The target was ribonuclease H from Tissierellia: MDKIIIYTDGACSGNQNENNKGGYGAVLIYKEHKKEIYGGEKNTTNNRMELKGCIEALKLLKRNDIPVEVYTDSAYLCNCMNQKWYEKWRKNGWKNSKKKPVENRDLWIELIKLVESFDSIKFIKVKGHSGIELNELADSLANKGIEELE

The starting design was a 68-residue minibinder: QKAKKRKRKRVMLNTGGNTTWTYRFEKDEDDDDDEIVEEFLKVIKEFFKPDPEEIKEVRKKLKEKLKQ

Co-folded model of the target and the binder:
């Protein structure tokens, strides 16, 4: 019936090893209310910003008993959440197939703790840059986060 | 009078730094603006985690928009 809809996006600009800038954006919708947030972070990656945007959006929700739908163009985020890669990671000490720590383990641990606090949450993949207005808004917010880092 | 038609309204509130709210509602001349403001605040307090400064900013800016 009623649900909370979230669109998130992450972006990163510059060389991944030096002075790069990342940003995240999120749009949260409940009925006639829409909240837009963004933020920036130096020396990061696209995948970290995709996770961060989702984390920051979910942290704004007071109620855990209402269905949540998260829309993102991140295959990285959607595949982990929908194929439940994290269940294997928790059992094996957060190691990838090469026996090294999974990338972004710190953010995955935080995100999974949040996700498991909700009664119902879904992750839905959207096509990036395909004219979906709310996804394009989340993208512009992520870039605004980068721009404000100067 | 042909009935007072309720008009769809959309307001955008920059409530501090990196945060913007958009609120869509219907209004006619007889609606009490204070009730509209408190209804918006009731929803954000119930479903989101506004801090006291965000609540003050929403109240202030929404009242300003409704007077326009």
């Amino acid at each position: 019936m009623d649900k909370i809809i979230i669109y998130t996006d992450g972006a990163c600009s510059g060389n991944q090893n030096e002075n790069n800038k990342g940003g995240y954006g999120a749009v949260l919708i409940y009925k006639e209310h829409k909240k837009e947030i963004y933020g920036g972070e130096k020396n990061t990656t696209n995948n970290r910003m995709e996770l961060k945007g989702c984390i920051e959006a979910l942290k704004l929700l007071k109620r855990n008993d209402i269905p949540v739908e998260v829309y993102t163009d991140s295959a990285y985020l959607c595949n982990c959440m929908n194929q439940k890669w994290y269940e294997k990671w928790r059992k094996n000490g957060w190691k990838n197939s090469k026996k090294k720590p999974v990338e972004n383990r710190d953010l995955w641990i935080e995100l999974i703790k949040l996700v498991e606090s909700f009664d119902s949450i879904k992750f839905i993949k959207v096509k990036g840059h395909s004219g979906i207005e709310l996804n394009e808004l989340a993208d512009s917010l992520a870039n605004k986060g980068i721009e404000e880092l100067e | 009078q042909k009935a007072k038609k309720r008009k769809r309204k959309r307001v955008m509130l920059n409530t501090g730094g990196n945060t913007t709210w958009t609120y869509r509602f219907e209004k006619d001349e007889d609606d009490d603006d204070d009730e509209i403001v408190e209804e918006f605040l009731k929803v954000i307090k119930e479903f989101f985690k506004p801090d006291p400064e965000e609540i003050k900013e929403v109240r202030k800016k929404l009242k300003e928009k409704l007077k326009q």

The site combined a strand of the target, around His33 to Tyr38, with a nearby helix end and loop, from Lys59 to Ile66. The binder's second strand lay alongside the target's, with backbone hydrogen bonds from binder residues 18, 20, 22 and 24 to Tyr38, Glu36, Lys34 and Glu32, respectively. The binder's first helix and following loop set Phe40, Val43, Phe47 and Phe48 against a patch that included the target's Leu28, Tyr30, His33, Leu61 and Ile66. Salt bridges joined binder Glu46 to target Arg63 and binder Glu54 to target Lys35.

All structures and binding effects described here were computed, and none was measured. Every swap was made in the binder, on the current lead, which at first was the starting design.

Trial 1 changed tyrosine 23 to tryptophan and phenylalanine 40 to valine. The predicted effect on binding was neutral. Tyr23 had rested against the target's Glu32 and His33; the indole kept only His33 but added a hydrogen bond to it. The smaller Val40 still reached His33, while binder Arg24 lost its backbone bond to Glu32. Gains and losses may have cancelled, and the lead was unchanged.

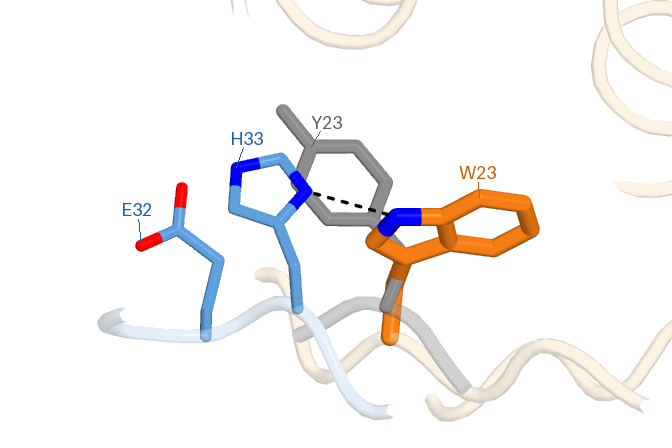
Tyrosine 23 to tryptophan beside Glu32 and His33, with the old side chain gray, the new one orange and target residues blue. Each close-up shows one of several predicted models, with close polar atoms joined by dashes; the text goes by what most predictions agree on, which may be fewer bonds.

Trial 2 swapped arginine 24 to lysine and lysine 49 to asparagine. In predicted standing, the variant matched the current lead, which stayed. Lys24 preserved the positive charge and both kinds of contact with the target's Glu32. Asn49 kept the backbone bond to target Leu60 but gave up a hydrogen bond to Lys59 and the packing along Leu60, Leu61 and Lys62, suggesting that these were dispensable here.

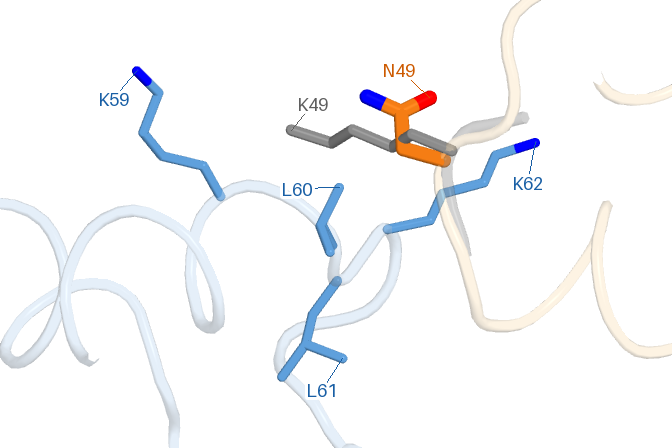
Lysine 49 to asparagine, with target residues Lys59 to Lys62.

Trial 3 took glycine 17 to alanine and asparagine 18 to alanine. Together these greatly weakened predicted binding. Ala18 remained paired with the target's Tyr38, but lost an additional hydrogen bond to that residue's backbone, which a methyl side chain cannot supply. Ala17 only grazed Tyr38 and Glu148. The missing bond was a plausible cause, although replacing a flexible glycine could also have strained the loop.

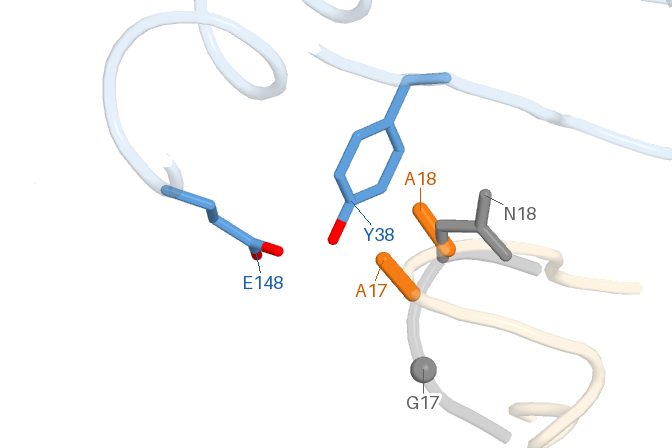
Asparagine 18 to alanine and glycine 17 to alanine, near target Tyr38 and Glu148.

In trial 4, the binder bearing threonine 20 to alanine and tyrosine 23 to aspartate was predicted to engage the target far less tightly than the current lead. Ala20 kept its backbone bond to target Glu36 but lost the packing. Asp23 hydrogen-bonded to His33 and the Lys34 backbone, yet no longer lay against Glu32, and binder Arg24 lost its bond there. A short carboxylate near acidic Glu32 may have been a poor substitute for a ring.

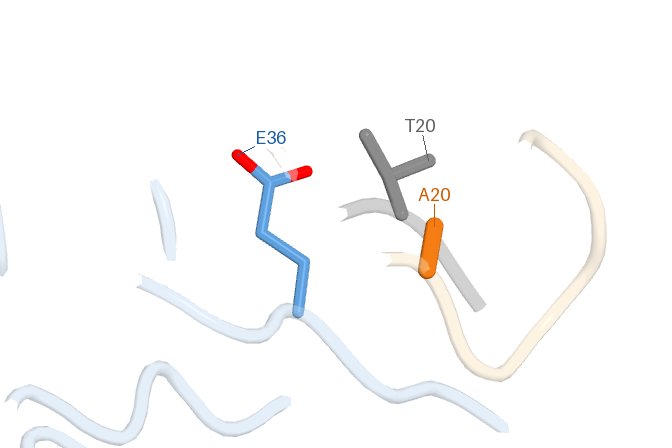
Threonine 20 to alanine, beside target Glu36.

Trial 5 set arginine 24 to glutamate and phenylalanine 40 to tyrosine against the current lead, and the predicted advantage went heavily to the lead. Glu24 lost the backbone bond to the target's Glu32 and scarcely met it, as might follow from like charges repelling. Tyr40 stayed against His33 without gaining a hydrogen bond, and binder Thr20 slipped from its packing with Glu36.

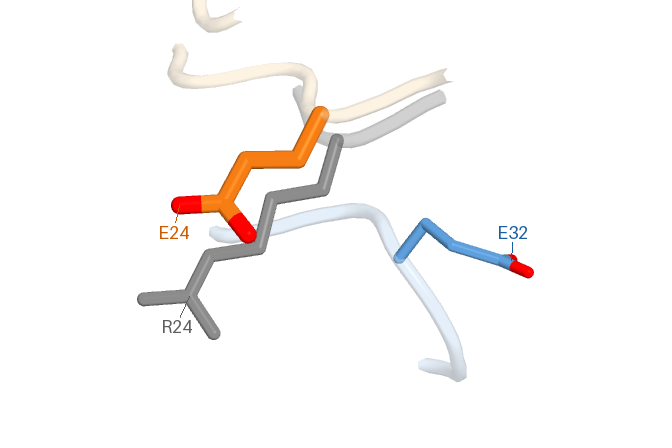
Arginine 24 to glutamate, beside target Glu32.

In trial 6, lysine 7 to valine and threonine 19 to isoleucine likely made the binder neither tighter nor looser, by prediction, and neither was kept. Position 7 had no lasting target contact with either residue. Ile19, branched like threonine and suited to a strand, leaned on the target's Lys35 as before, so the hydroxyl appeared unnecessary in this setting.

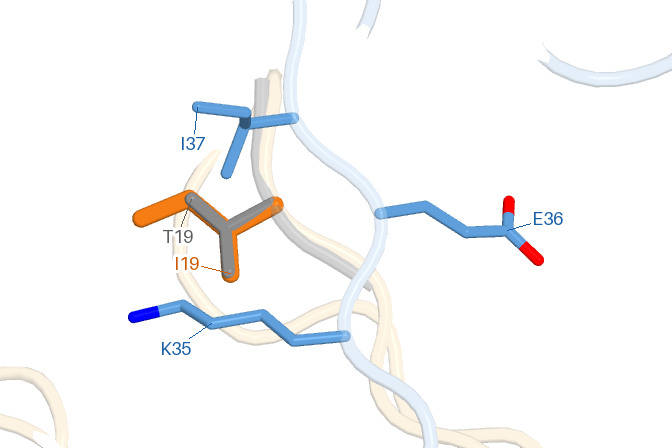
Threonine 19 to isoleucine, with target Lys35, Glu36 and Ile37.

Trial 7 changed asparagine 18 to methionine and lysine 49 to histidine. The computed effect on binding was strongly detrimental. Like alanine before it, Met18 kept the pairing with target Tyr38 but lacked the extra hydrogen bond. His49 retained the Leu60 backbone bond and contact with Lys62, losing Lys59 and the packing against both leucines. Binder Thr19 also left Lys35. Two setbacks without Asn18 pointed toward its amide, though neither isolated it.

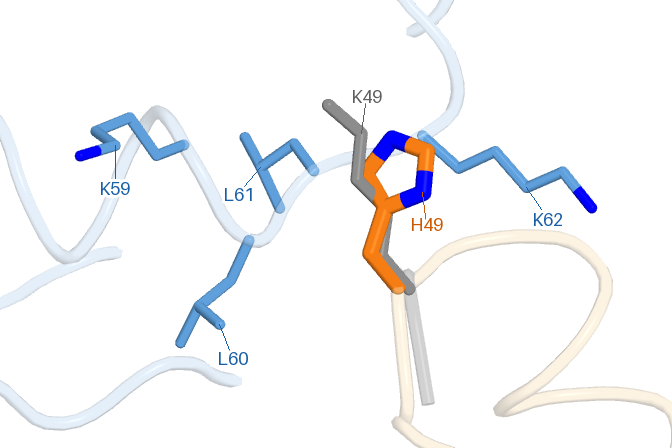
Lysine 49 to histidine, with target residues Lys59 to Lys62.

Trial 8 paired threonine 20 to histidine with isoleucine 44 to threonine, and the variant fell far short of the current lead in predicted binding. His20 held the backbone bond to target Glu36 but not the packing. Position 44 only brushed His33 before and after. These small contact changes explained little; a polar threonine might instead have unsettled the binder's helix.

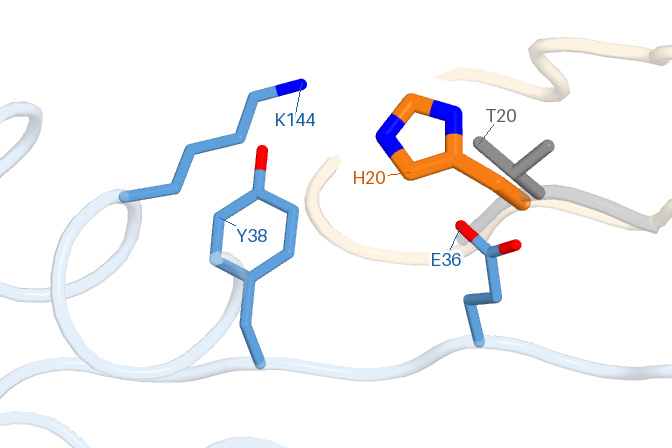
Threonine 20 to histidine, with target Glu36, Tyr38 and Lys144.

Trial 9 introduced threonine 22 to isoleucine and lysine 49 to tyrosine, which sharply weakened modelled binding. Ile22 kept its contacts with target Lys34 and spread onto Glu36, while binder Thr20 lost its own packing there. Tyr49 retained the Leu60 backbone bond and touched Leu61 and Lys62, but lost the Lys59 bond and Leu60 packing. Since asparagine had shed more without penalty, ring bulk or crowding by Ile22 seemed likelier causes than those losses.

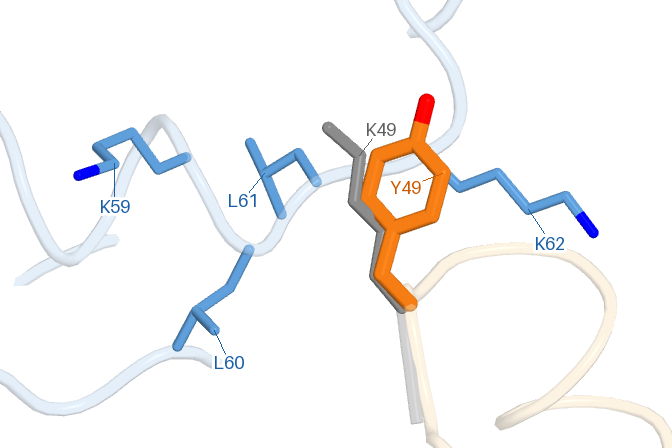
Lysine 49 to tyrosine, with target residues Lys59 to Lys62.

In trial 10, the binder with threonine 20 to alanine and arginine 24 to phenylalanine was expected to hold the target about as tightly as the current lead, which remained. Ala20 again lost its packing with Glu36, while Phe24 kept both contacts with Glu32. Binder Trp21 gained contact with His33, and Asn18 traded its extra bond to the Tyr38 backbone for another hydrogen bond to that residue. This tolerance of Ala20 cast suspicion on Asp23 in trial 4.

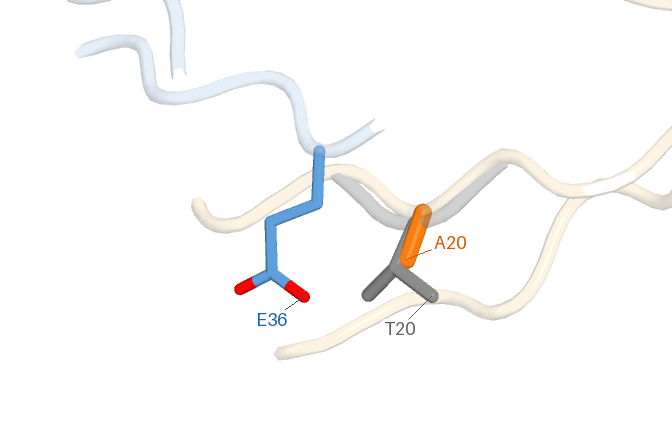
Threonine 20 to alanine, next to target Glu36.

Trial 11 compared aspartate 31 to threonine and phenylalanine 40 to histidine with the current lead, and the predicted advantage went to the variant. His40 preserved ring packing against the target's His33 and added a hydrogen bond, as an imidazole can both donate and accept one. That was the visible gain, although Thr31, which like the aspartate had no steady target contact, could have helped indirectly. Both swaps were carried forward.

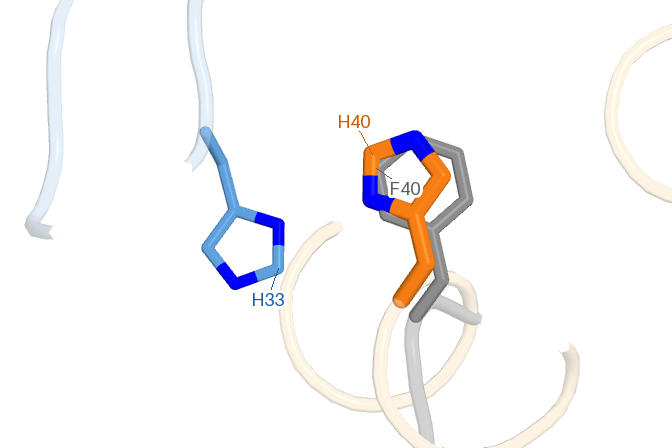
Phenylalanine 40 to histidine, beside target His33.

In trial 12, tyrosine 23 to phenylalanine and arginine 24 to glutamate likely made a looser binder, according to the prediction. Without its hydroxyl, the ring at 23 touched the target's His33 but no longer Glu32. Glu24 kept its backbone bond and packing this time, yet still put a negative charge beside Glu32. Either change could have been responsible.

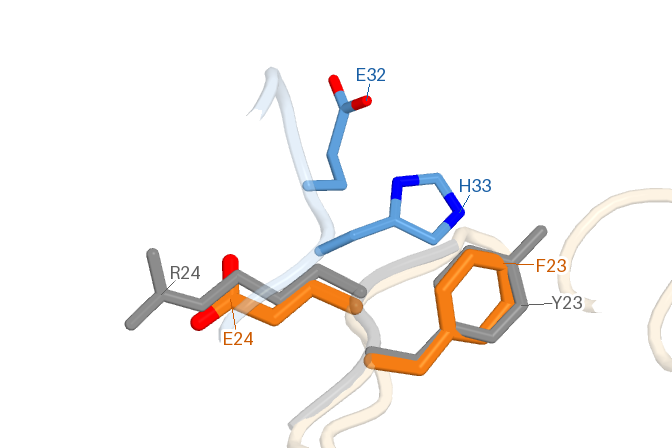
Tyrosine 23 to phenylalanine and arginine 24 to glutamate, with target Glu32 and His33.

Trial 13 combined threonine 19 to isoleucine and arginine 24 to lysine. The predicted effect was severely detrimental. Lys24 kept its contacts with target Glu32, whereas Ile19 now made no steady contact with Lys35. Each swap had appeared in a neutral pair on the earlier lead, and one lost contact hardly explained so large a fall. Tolerance apparently depended on the surrounding sequence.

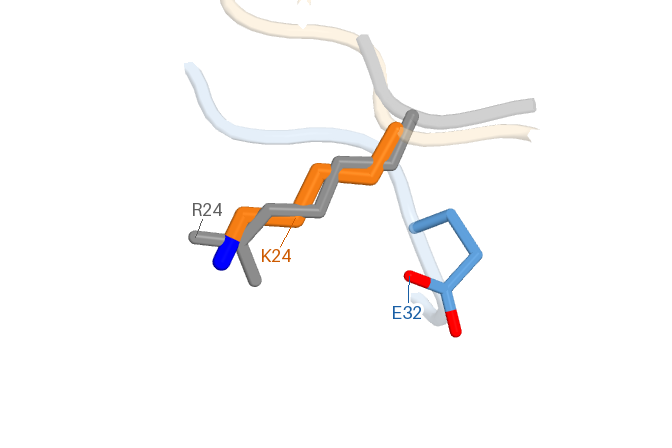
Arginine 24 to lysine, beside target Glu32.

Trial 14 changed glycine 17 to asparagine and aspartate 30 to glutamate, and the variant outperformed the current lead in predicted binding. Gly17 had only skimmed target Tyr38; Asn17 had no steady target contact, nor did position 30 before or after. The contacts offered no explanation, though asparagine readily adopts turn conformations and may have suited the loop. Both swaps entered the lead.

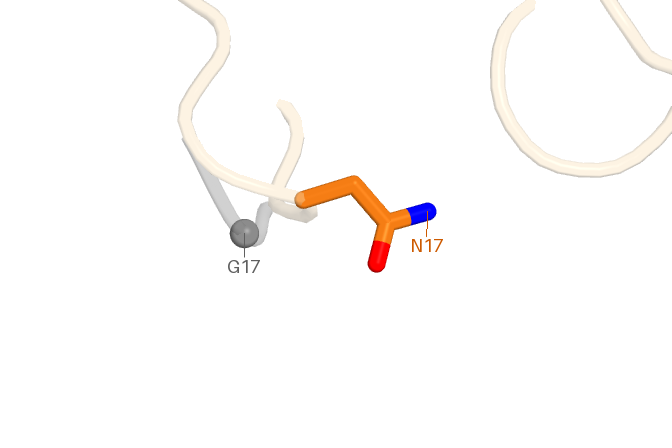
Glycine 17 to asparagine, with no target residue near enough to be drawn.

Trial 15 made the swaps phenylalanine 47 to serine and glutamate 54 to serine, which drastically weakened predicted binding. No reliable bound arrangement emerged, so new contacts could not be assigned. Phe47 had nestled against the target's Tyr30, Arg63 and Ile66 and bonded through its backbone to Lys62, while Glu54 had paired with Lys35. Small, neutral serines could presumably replace neither the nonpolar surface nor the charge.

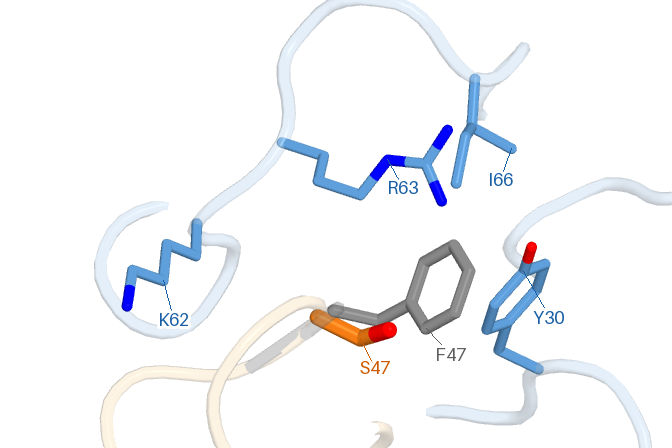
Phenylalanine 47 to serine, with target Tyr30, Lys62, Arg63 and Ile66.

In trial 16, the binder carrying arginine 24 to tyrosine and histidine 40 to threonine was modelled as gripping the target much less tightly than the current lead. Tyr24 lost the backbone bond to Glu32, only brushing it and Lys34, and binder Tyr23 also left Glu32. Thr40 touched His33 without a hydrogen bond. As phenylalanine had been tolerated at 24, an aromatic ring alone was an unlikely cause; the combined lost bonds were more plausible.

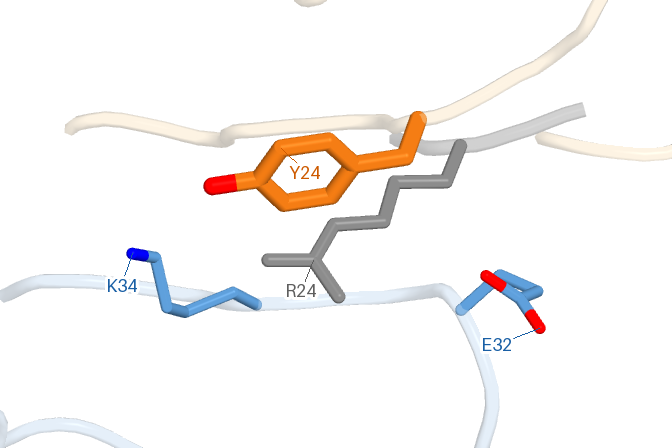
Arginine 24 to tyrosine, with target Glu32 and Lys34.

Trial 17 weighed phenylalanine 48 to tyrosine and glutamate 54 to aspartate against the current lead, which kept a wide predicted advantage. Tyr48 still touched target Leu28 and Leu61 but exchanged Tyr30 for Lys35 and Leu60, perhaps because its hydroxyl fitted the nonpolar patch poorly. Asp54, one carbon shorter than glutamate, lost the Lys35 salt bridge. Binder Trp21 also parted from Lys34, and Val43 from Tyr30.

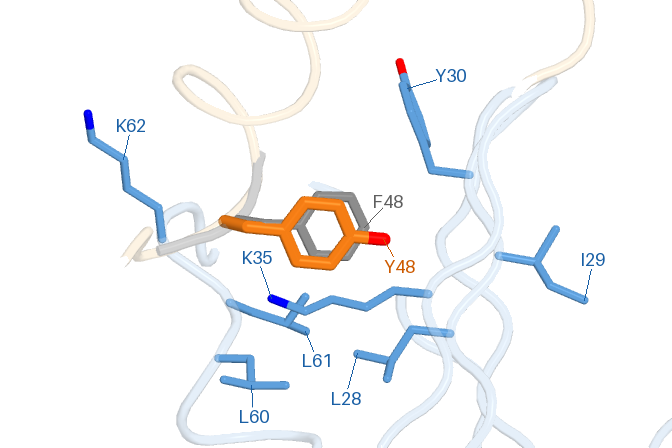
Phenylalanine 48 to tyrosine, with target Leu28, Ile29, Tyr30, Lys35, Leu60, Leu61 and Lys62.

The best design overall was the lead from trial 14, with Asn17, Glu30, Thr31 and His40. It had a confidently modelled interface and was predicted to bind better than the start: QKAKKRKRKRVMLNTGNNTTWTYRFEKDEETDDDEIVEEHLKVIKEFFKPDPEEIKEVRKKLKEKLKQ

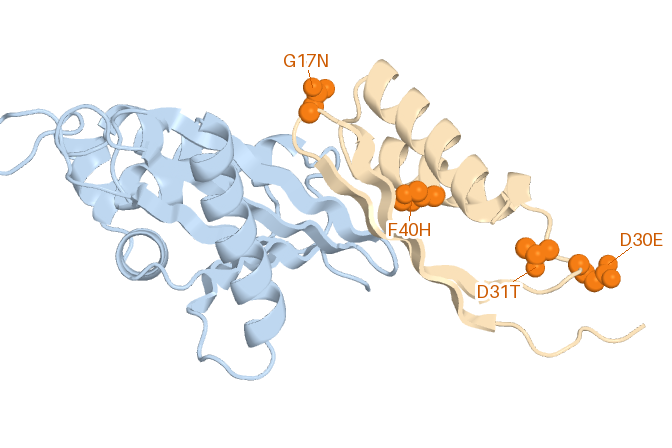
The whole final complex, with the target pale blue, the binder pale orange and side chains that differ from the start as orange spheres.

For this target, the predictions favored a binder strand paired through positions 18, 20, 22 and 24 with the target's Tyr38, Glu36, Lys34 and Glu32. They favored a hydrogen-bonding amide at binder position 18, tyrosine at 23, and histidine at 40, where it could both contact and hydrogen-bond to target His33. Beside the strand, they favored nonpolar rings at 47 and 48, covering the target's Leu28, Tyr30, Leu61 and Ile66, and a glutamate at 54 long enough to reach Lys35. Binder Trp21, Val43 and Glu46 also contributed contacts but were never varied.

The predictions argued against acidic residues at binder positions 23 and 24 near target Glu32, nonpolar replacements at 18, rings at 49, and shrinking or adding polarity to the phenylalanines at 47 and 48. Even conservative swaps at 19 and 24 were not reliably tolerated. Because every trial changed two residues, these preferences remained inferences about individual positions.